# A minibinder against an Oceanospirillaceae HPt domain

The starting design is a 93-residue helical minibinder that lays its third helix against the target, an HPt domain-containing protein from Oceanospirillaceae.

Target sequence: MSGFSDIPVWNKADALTRLMNNQNLLDRVTDLYLSSTPCLLDKLKQSVTQNDLSAAQSEAHTLKGASGNIGAEQMMALFAAIEAAAKEQHEDEIQSLVEQLDSMYQTLEHELRQ

Starting design: SDLKEVLKFLEEAAENEKDPEKMEEALEKAYDEIQELLRRIDEEGEASEEEERMYEIIEAFIVLALADLKNGDFYALREDLKEAIKIIEERLQ

In silico complex, binder last:
Amino acid sequence: MSGFSDIPVWNKADALTRLMNNQNLLDRVTDLYLSSTPCLLDKLKQSVTQNDLSAAQSEAHTLKGASGNIGAEQMMALFAAIEAAAKEQHEDEIQSLVEQLDSMYQTLEHELRQ
Amino acid sequence: SDLKEVLKFLEEAAENEKDPEKMEEALEKAYDEIQELLRRIDEEGEASEEEERMYEIIEAFIVLALADLKNGDFYALREDLKEAIKIIEERLQ
């Protein structure tokens, strides 16, 4: 949270602009994000717990892309950091970042469901 | 990587309505192609804002089509494919 606090949790206006103001399309990809992300977060946590950094890198990459599609900039930045740390095999950094996942996701989920 | 390749894979997916595995493979290839186009824009800055937004909309419909296929929602899948193909065909005229 502290390392990402100056990044927007959700930049809805930018996401909508990128989709040429198609609100229905944004709603559909946001619904998909909400339905699919909890499972992907669990997989990422499991990969880190098992020290499977290749899987963690791949899973973080997927979550980064999904977060970007809906304008979830804070989560996108977190996943980008996890992806980079996994690629570099910085195990202590990965653990620190992964510990922030639940609280940051809950904040985003609250904003997306409003 | 270009829009003609994305179109080719989307049409391949549409032609394989009775083979979900082939549809999924084709849709994943379409996704890879549109992602490469978006990556080049980010790295090279070649496309206009309008062109970048068009690629992002095409990407969104591909992602939804993959989800529709996974959920067995073939009506929504067909509509998502139609939307992506329509956008590309209008651009390539």

Binder Ile57, Ala60, Phe61, Leu64 and Ala67 cover a largely hydrophobic patch formed by target Leu19, Met20, Leu25, Val29 and Leu32. At its edges, binder Glu56 pairs with target Arg18, and binder Asp68 and Asp80 with target Arg28.

All structures and binding effects here are predictions from modelled interfaces, not measurements. Each trial alters the working design, the best binder so far.

## Helix 3 and the hydrophobic patch

Q: Trial 1 combines p.Glu52Ile and p.Ile57Tyr. Glu52 grazes target Arg18, while Ile57 rests on target Leu19, Met20 and Leu25. What happens?

A: Predicted affinity decreases, and no reliable pose emerges. Tyrosine may be too bulky here, though either substitution could be responsible. Neither is kept.

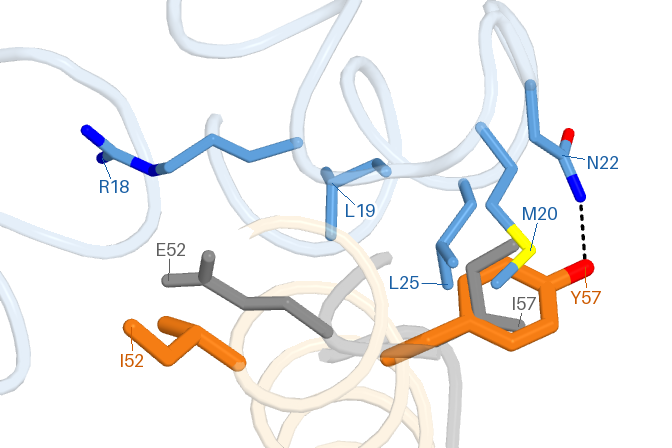
Binder p.Ile57Tyr and p.Glu52Ile near target Arg18, Leu19, Met20 and Leu25, with old side chains gray, new ones orange and target residues blue. These views use one predicted model apiece and draw its polar contacts as dashes; a bond that most other predictions lack is treated as absent in the text.

Q: Trial 2 makes p.Glu56Arg and p.Leu64Phe. Glu56 forms a salt bridge with target Arg18, and Leu64 lies against target Arg28 and Val29. How does it fare?

A: It comes out far behind in the prediction and is dropped. Its placement is uncertain, but charge repulsion and a crowding ring are plausible causes.

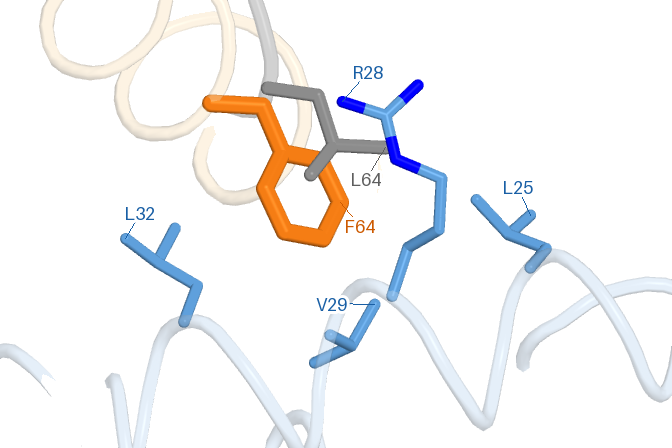
Binder p.Leu64Phe beside target Leu25, Arg28, Val29 and Leu32.

Q: In trial 3, p.Ala60Gly removes a methyl group that touches target Leu25. What is the effect?

A: The modelled interface deteriorates sharply, with no dependable pose, so alanine stays. Glycine probably sacrifices both close packing and helix stability.

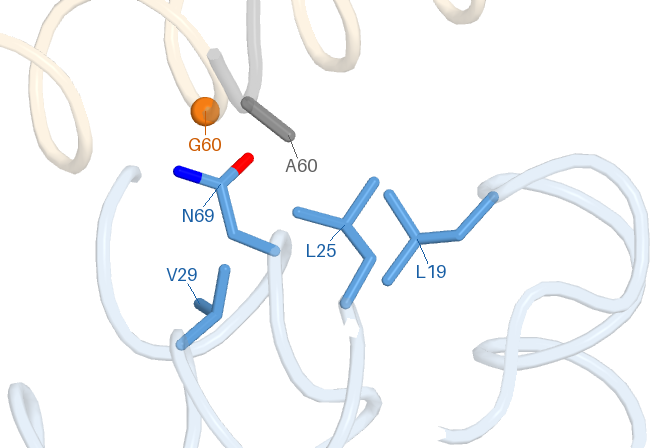
Binder p.Ala60Gly near target Leu19, Leu25, Val29 and Asn69.

Q: Trial 4 pairs p.Glu52Arg, at the fringe of target Arg18, with p.Leu64Phe, over target Arg28 and Val29. What follows?

A: The pair is expected to hurt and is discarded. The pose is unresolved, but phenylalanine's presence in both this loss and trial 2 casts suspicion on it.

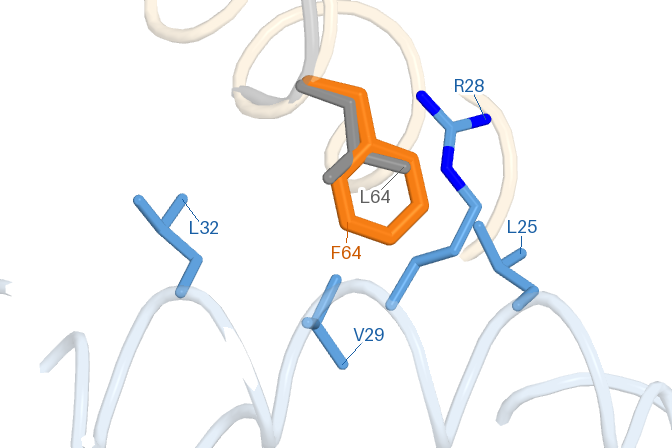
Binder p.Leu64Phe, overlaid on the earlier pose, with target Arg28, Val29 and Leu32.

Q: Trial 5 introduces p.Glu59Lys and p.Ala60Arg. Glu59 brushes target Asn69, and Ala60 meets target Leu25. Which way does it go?

A: It falls behind in the prediction, without a trustworthy pose, and is set aside. Arginine may not fit alanine's small space.

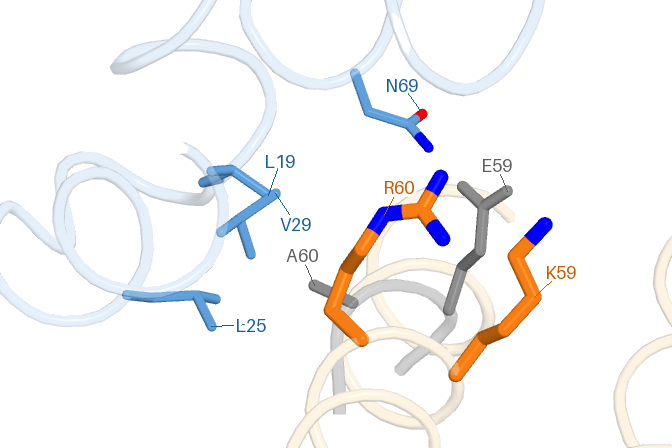
Binder p.Ala60Arg and p.Glu59Lys near target Leu25 and Asn69.

## The polar rim and nearby positions

Q: Trial 6 makes p.Glu56Ser and p.Asp68Glu, at residues that form salt bridges with target Arg18 and Arg28, respectively. What results?

A: Predicted affinity increases, giving a new working design. Glu68 keeps the bridge to target Arg28, while Ser56 only skims target Arg18 and Leu19. Binder Glu52 now pairs with that Arg18, perhaps making Glu56 dispensable.

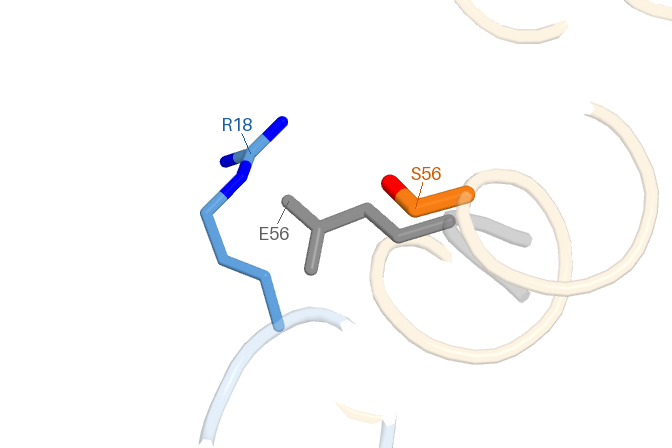
Binder p.Glu56Ser beside target Arg18.

Q: Trial 7 tests p.Glu52Asp and p.Asp80Asn. Glu52 pairs with target Arg18, and Asp80, on helix 4, with target Arg28. What is predicted?

A: A steep decrease in predicted affinity, with no credible pose, rules the pair out. Shortening one acid and neutralizing the other may weaken both bridges.

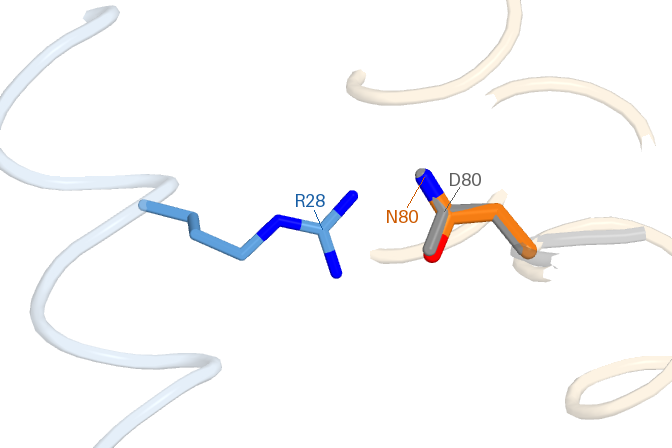
Binder p.Asp80Asn, overlaid on the earlier pose, beside target Arg28.

Q: Trial 8 brings p.Glu59Arg and p.Val63Ala, where the old residues lightly touch target Asn69 and Leu32, respectively. How does it compare?

A: The prediction is essentially level, so the working design stands. Arg59 packs against and hydrogen-bonds to target Asn69, while Ala63 grazes target Leu32 and Asn69. A gain and a loss may cancel.

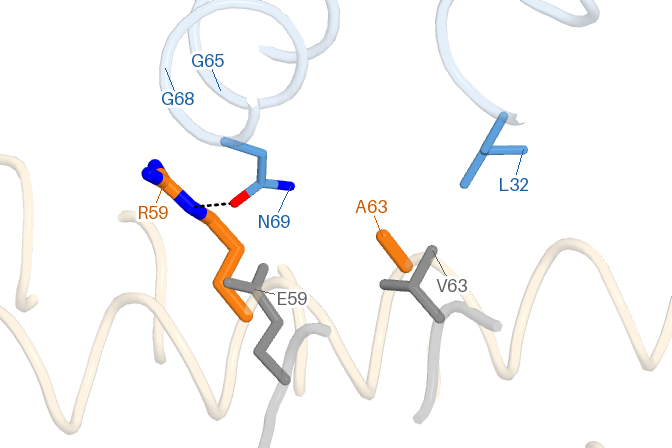
Binder p.Glu59Arg and p.Val63Ala near target Leu32, Gly68 and Asn69.

Q: In trial 9, p.Ile58Ser replaces a helix 3 residue with no steady target contact. What happens?

A: The modelled interface improves, and serine is kept. Ser58 makes no steady contact either. Binder Met54 gains packing against target Met20, while binder Glu52 loses its bridge to target Arg18. These contacts do not clearly explain the gain.

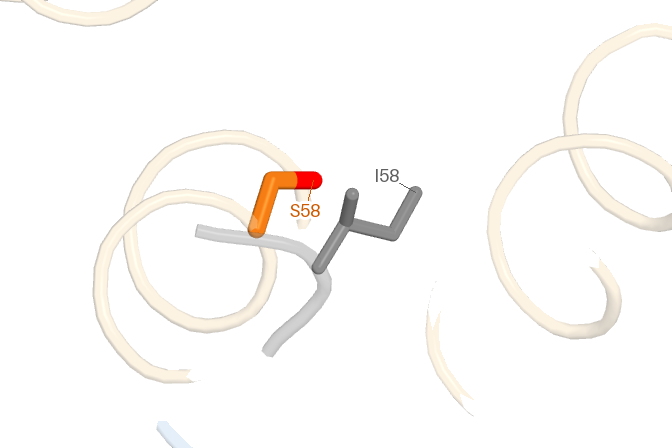
Binder p.Ile58Ser, with no target residue close enough to draw.

## Along the face of helix 3

Q: Trial 10 joins p.Ile57His with p.Leu64Met. Ile57 contacts target Leu19, Met20 and Leu25, and Leu64 contacts target Arg28 and Val29. What follows?

A: Predicted affinity decreases greatly, and both are rejected. His57 loses target Leu25 but hydrogen-bonds to the backbone of target Leu19, and Met64 additionally reaches target Leu32. Burying a polar ring may cost more than these contacts repay.

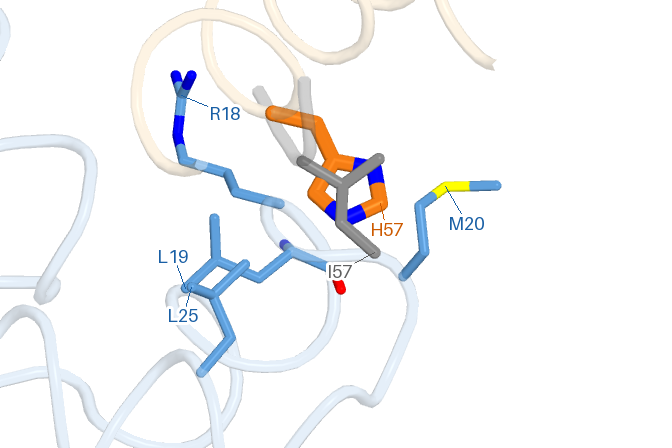
Binder p.Ile57His with target Leu19, Met20 and Leu25.

Q: Trial 11 makes p.Arg53Phe and p.Leu64Asp. Arg53 lies along target Thr17, Arg18 and Met20, and Leu64 along target Arg28 and Val29. How does it fare?

A: It is expected to hurt badly and is dropped. No convincing pose forms, possibly because aspartate puts a charge against the hydrophobic patch, though Phe53 may contribute.

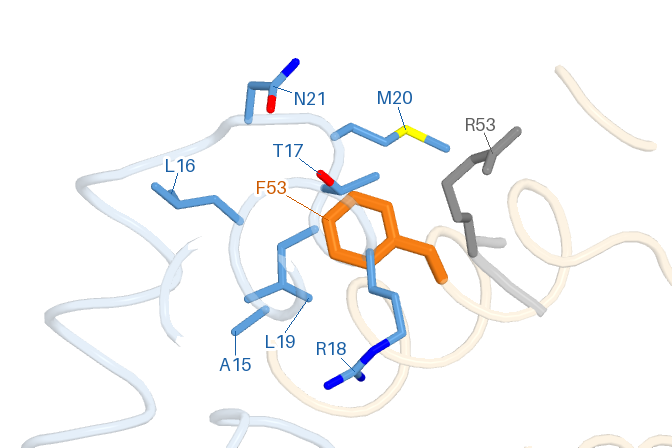
Binder p.Arg53Phe, overlaid on the earlier pose, near target Thr17, Arg18 and Met20.

Q: Trial 12 combines p.Ile57Val, over target Leu19, Met20 and Leu25, with p.Glu59Arg, at the edge of target Asn69. What results?

A: It comes out ahead in the prediction and becomes the working design. Val57 retains target Leu19 and Met20 but gives up Leu25. Arg59 hydrogen-bonds to target Asn69, despite nearing the like charge of target Arg18. That bond also appeared in the level trial 8, so the accompanying substitution probably matters.

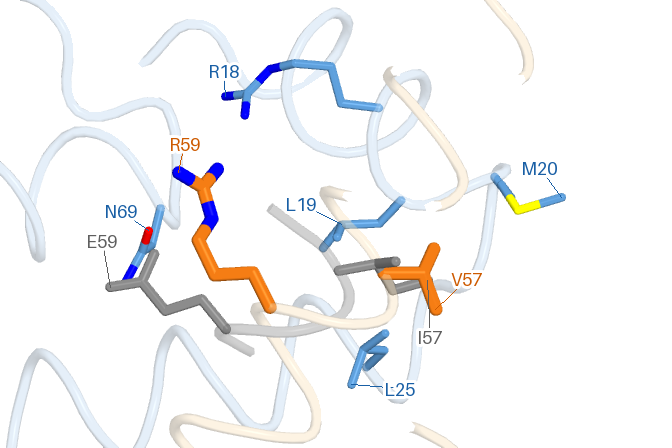
Binder p.Ile57Val and p.Glu59Arg among target Arg18, Leu19, Met20 and Asn69.

Q: Trial 13 pairs p.Glu11Lys, on helix 1 without steady target contact, with p.Val63Thr, where valine now rests on target Leu32. What is the effect?

A: Predicted affinity increases, and both carry forward. Lys11 stays off the interface, while Thr63 hydrogen-bonds to target Asn69. On helix 2, binder Tyr31 and Asp32 gain contacts with target His61, and Tyr31 bonds to the backbone of target Thr62. Threonine's hydroxyl may favor this broader fit, though its effect is not isolated.

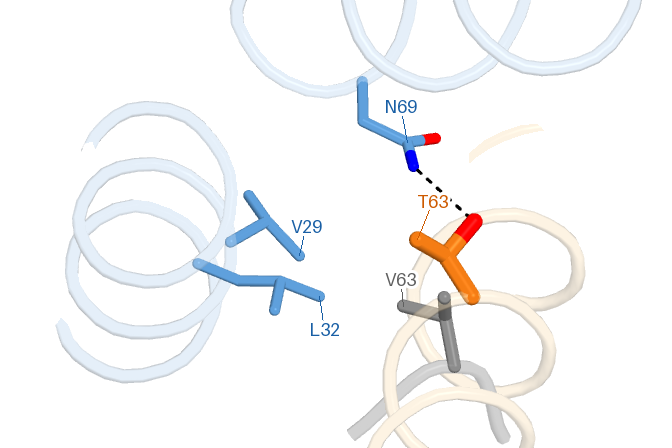
Binder p.Val63Thr near target Val29, Leu32 and Asn69.

## Helix 2 and helix 3

Q: In trial 14, p.Gln35Arg replaces a helix 2 residue that packs against target His61 and hydrogen-bonds to its backbone. What happens?

A: The modelled interface deteriorates markedly, so glutamine stays. Arg35 still touches target His61, but the bond disappears, as do the contacts that binder Tyr31 and Asp32 had gained. A long, positive side chain near target Lys64 may dislodge helix 2.

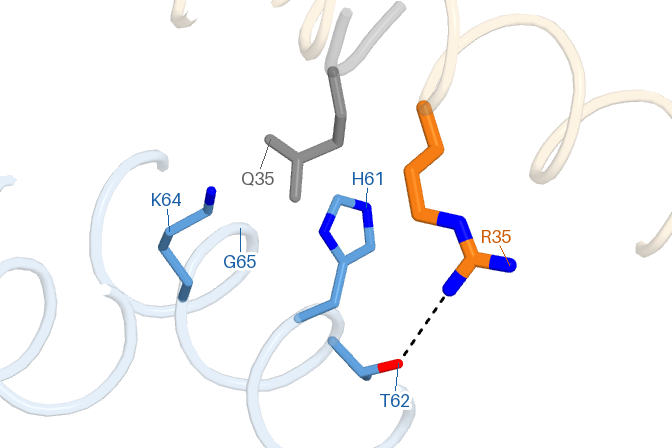
Binder p.Gln35Arg beside target His61, Thr62 and Lys64.

Q: Trial 15 makes p.Ala60Pro, against target Leu25, and p.Leu64Lys, against target Arg28 and Val29. Which way does it go?

A: It lands far behind in the prediction, its pose undetermined, and is discarded. Proline likely distorts helix 3, and lysine could repel target Arg28.

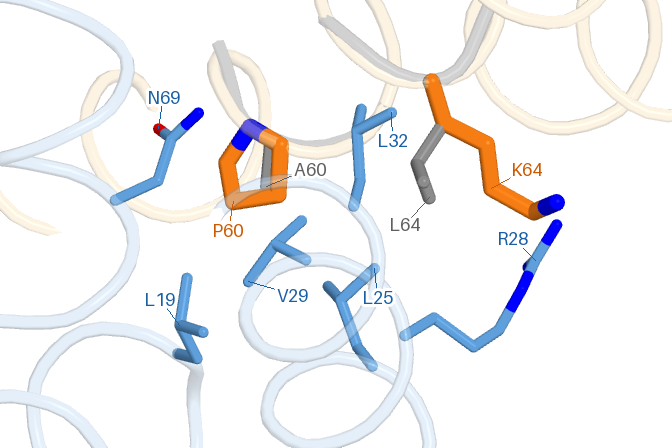
Binder p.Leu64Lys and p.Ala60Pro, overlaid on the earlier pose, near target Leu25, Arg28 and Val29.

Q: Trial 16 tests p.Met54Leu and p.Glu68Asp. Met54 now only brushes target Met20, and Glu68 pairs with target Arg28. How does it compare?

A: Predicted affinity is about unchanged, and neither is adopted. Both contacts persist, suggesting that either acid serves at position 68.

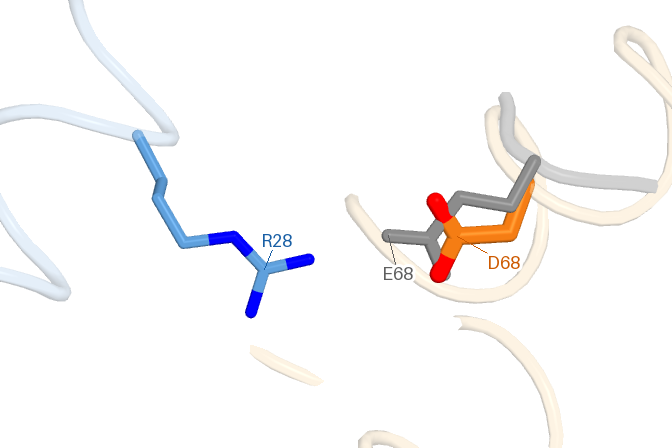
Binder p.Glu68Asp beside target Arg28.

Q: Trial 17 introduces p.Arg39Asp and p.Met54Ile. Arg39, on helix 2, has no steady target contact, and Met54 grazes target Met20. What is predicted?

A: The pair is expected to help and is kept. Asp39 forms a salt bridge with target Lys64, the likeliest explanation, since Ile54 still only grazes target Met20. Binder Gln35 loses its backbone bond to target His61 but gains packing against target Lys64.

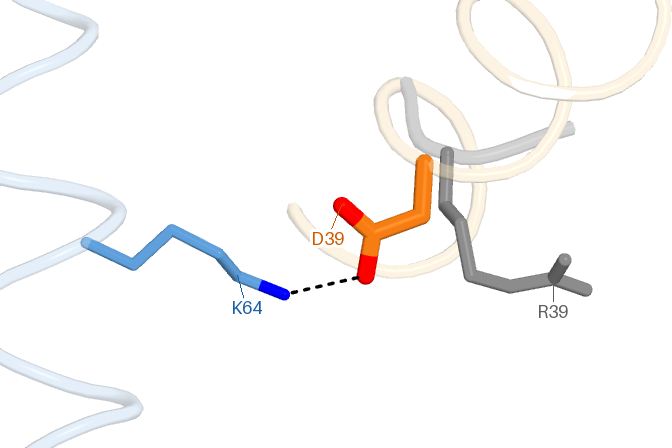
Binder p.Arg39Asp beside target Lys64.

## What the target favors

The best design overall carries the substitutions from trials 6, 9, 12, 13 and 17. It comes out far ahead of the start in the prediction, with a confidently modelled interface.

Final design: SDLKEVLKFLKEAAENEKDPEKMEEALEKAYDEIQELLDRIDEEGEASEEEERIYSVSRAFITLALAELKNGDFYALREDLKEAIKIIEERLQ

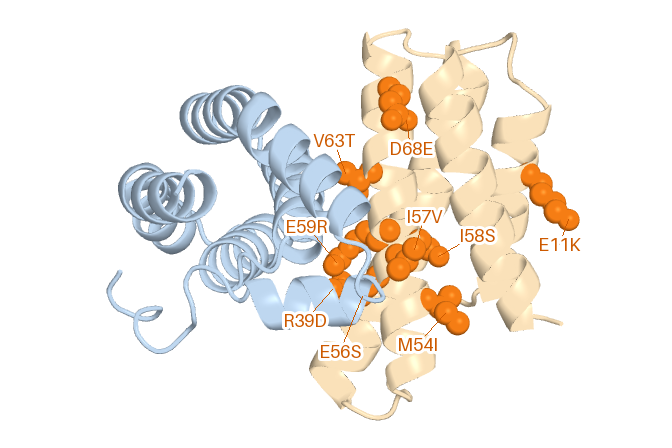
The final complex, with the target pale blue, the binder pale orange and side chains that differ from the start as orange spheres.

The predictions favor a nonpolar center on binder helix 3: compact Val57 against target Leu19 and Met20, Ala60 and Phe61 against target Leu25, Leu64 against target Arg28 and Val29, and Ala67 against target Leu32.

Around it, they favor acids facing the target's positive charges: binder Glu52 for Arg18, binder positions 68 and 80 for Arg28, and binder Asp39 for Lys64. Binder Arg59 and Thr63 supply hydrogen bonds to target Asn69, while binder Tyr31, Asp32 and Gln35 extend the interface around target His61.

The clearest things to avoid in the binder are glycine at 60 and arginine at 35, each tested alone. Paired substitutions also argue, less directly, against rings at 57, arginine or proline at 60, replacing Leu64, and weakening the acids at 52 and 80 together.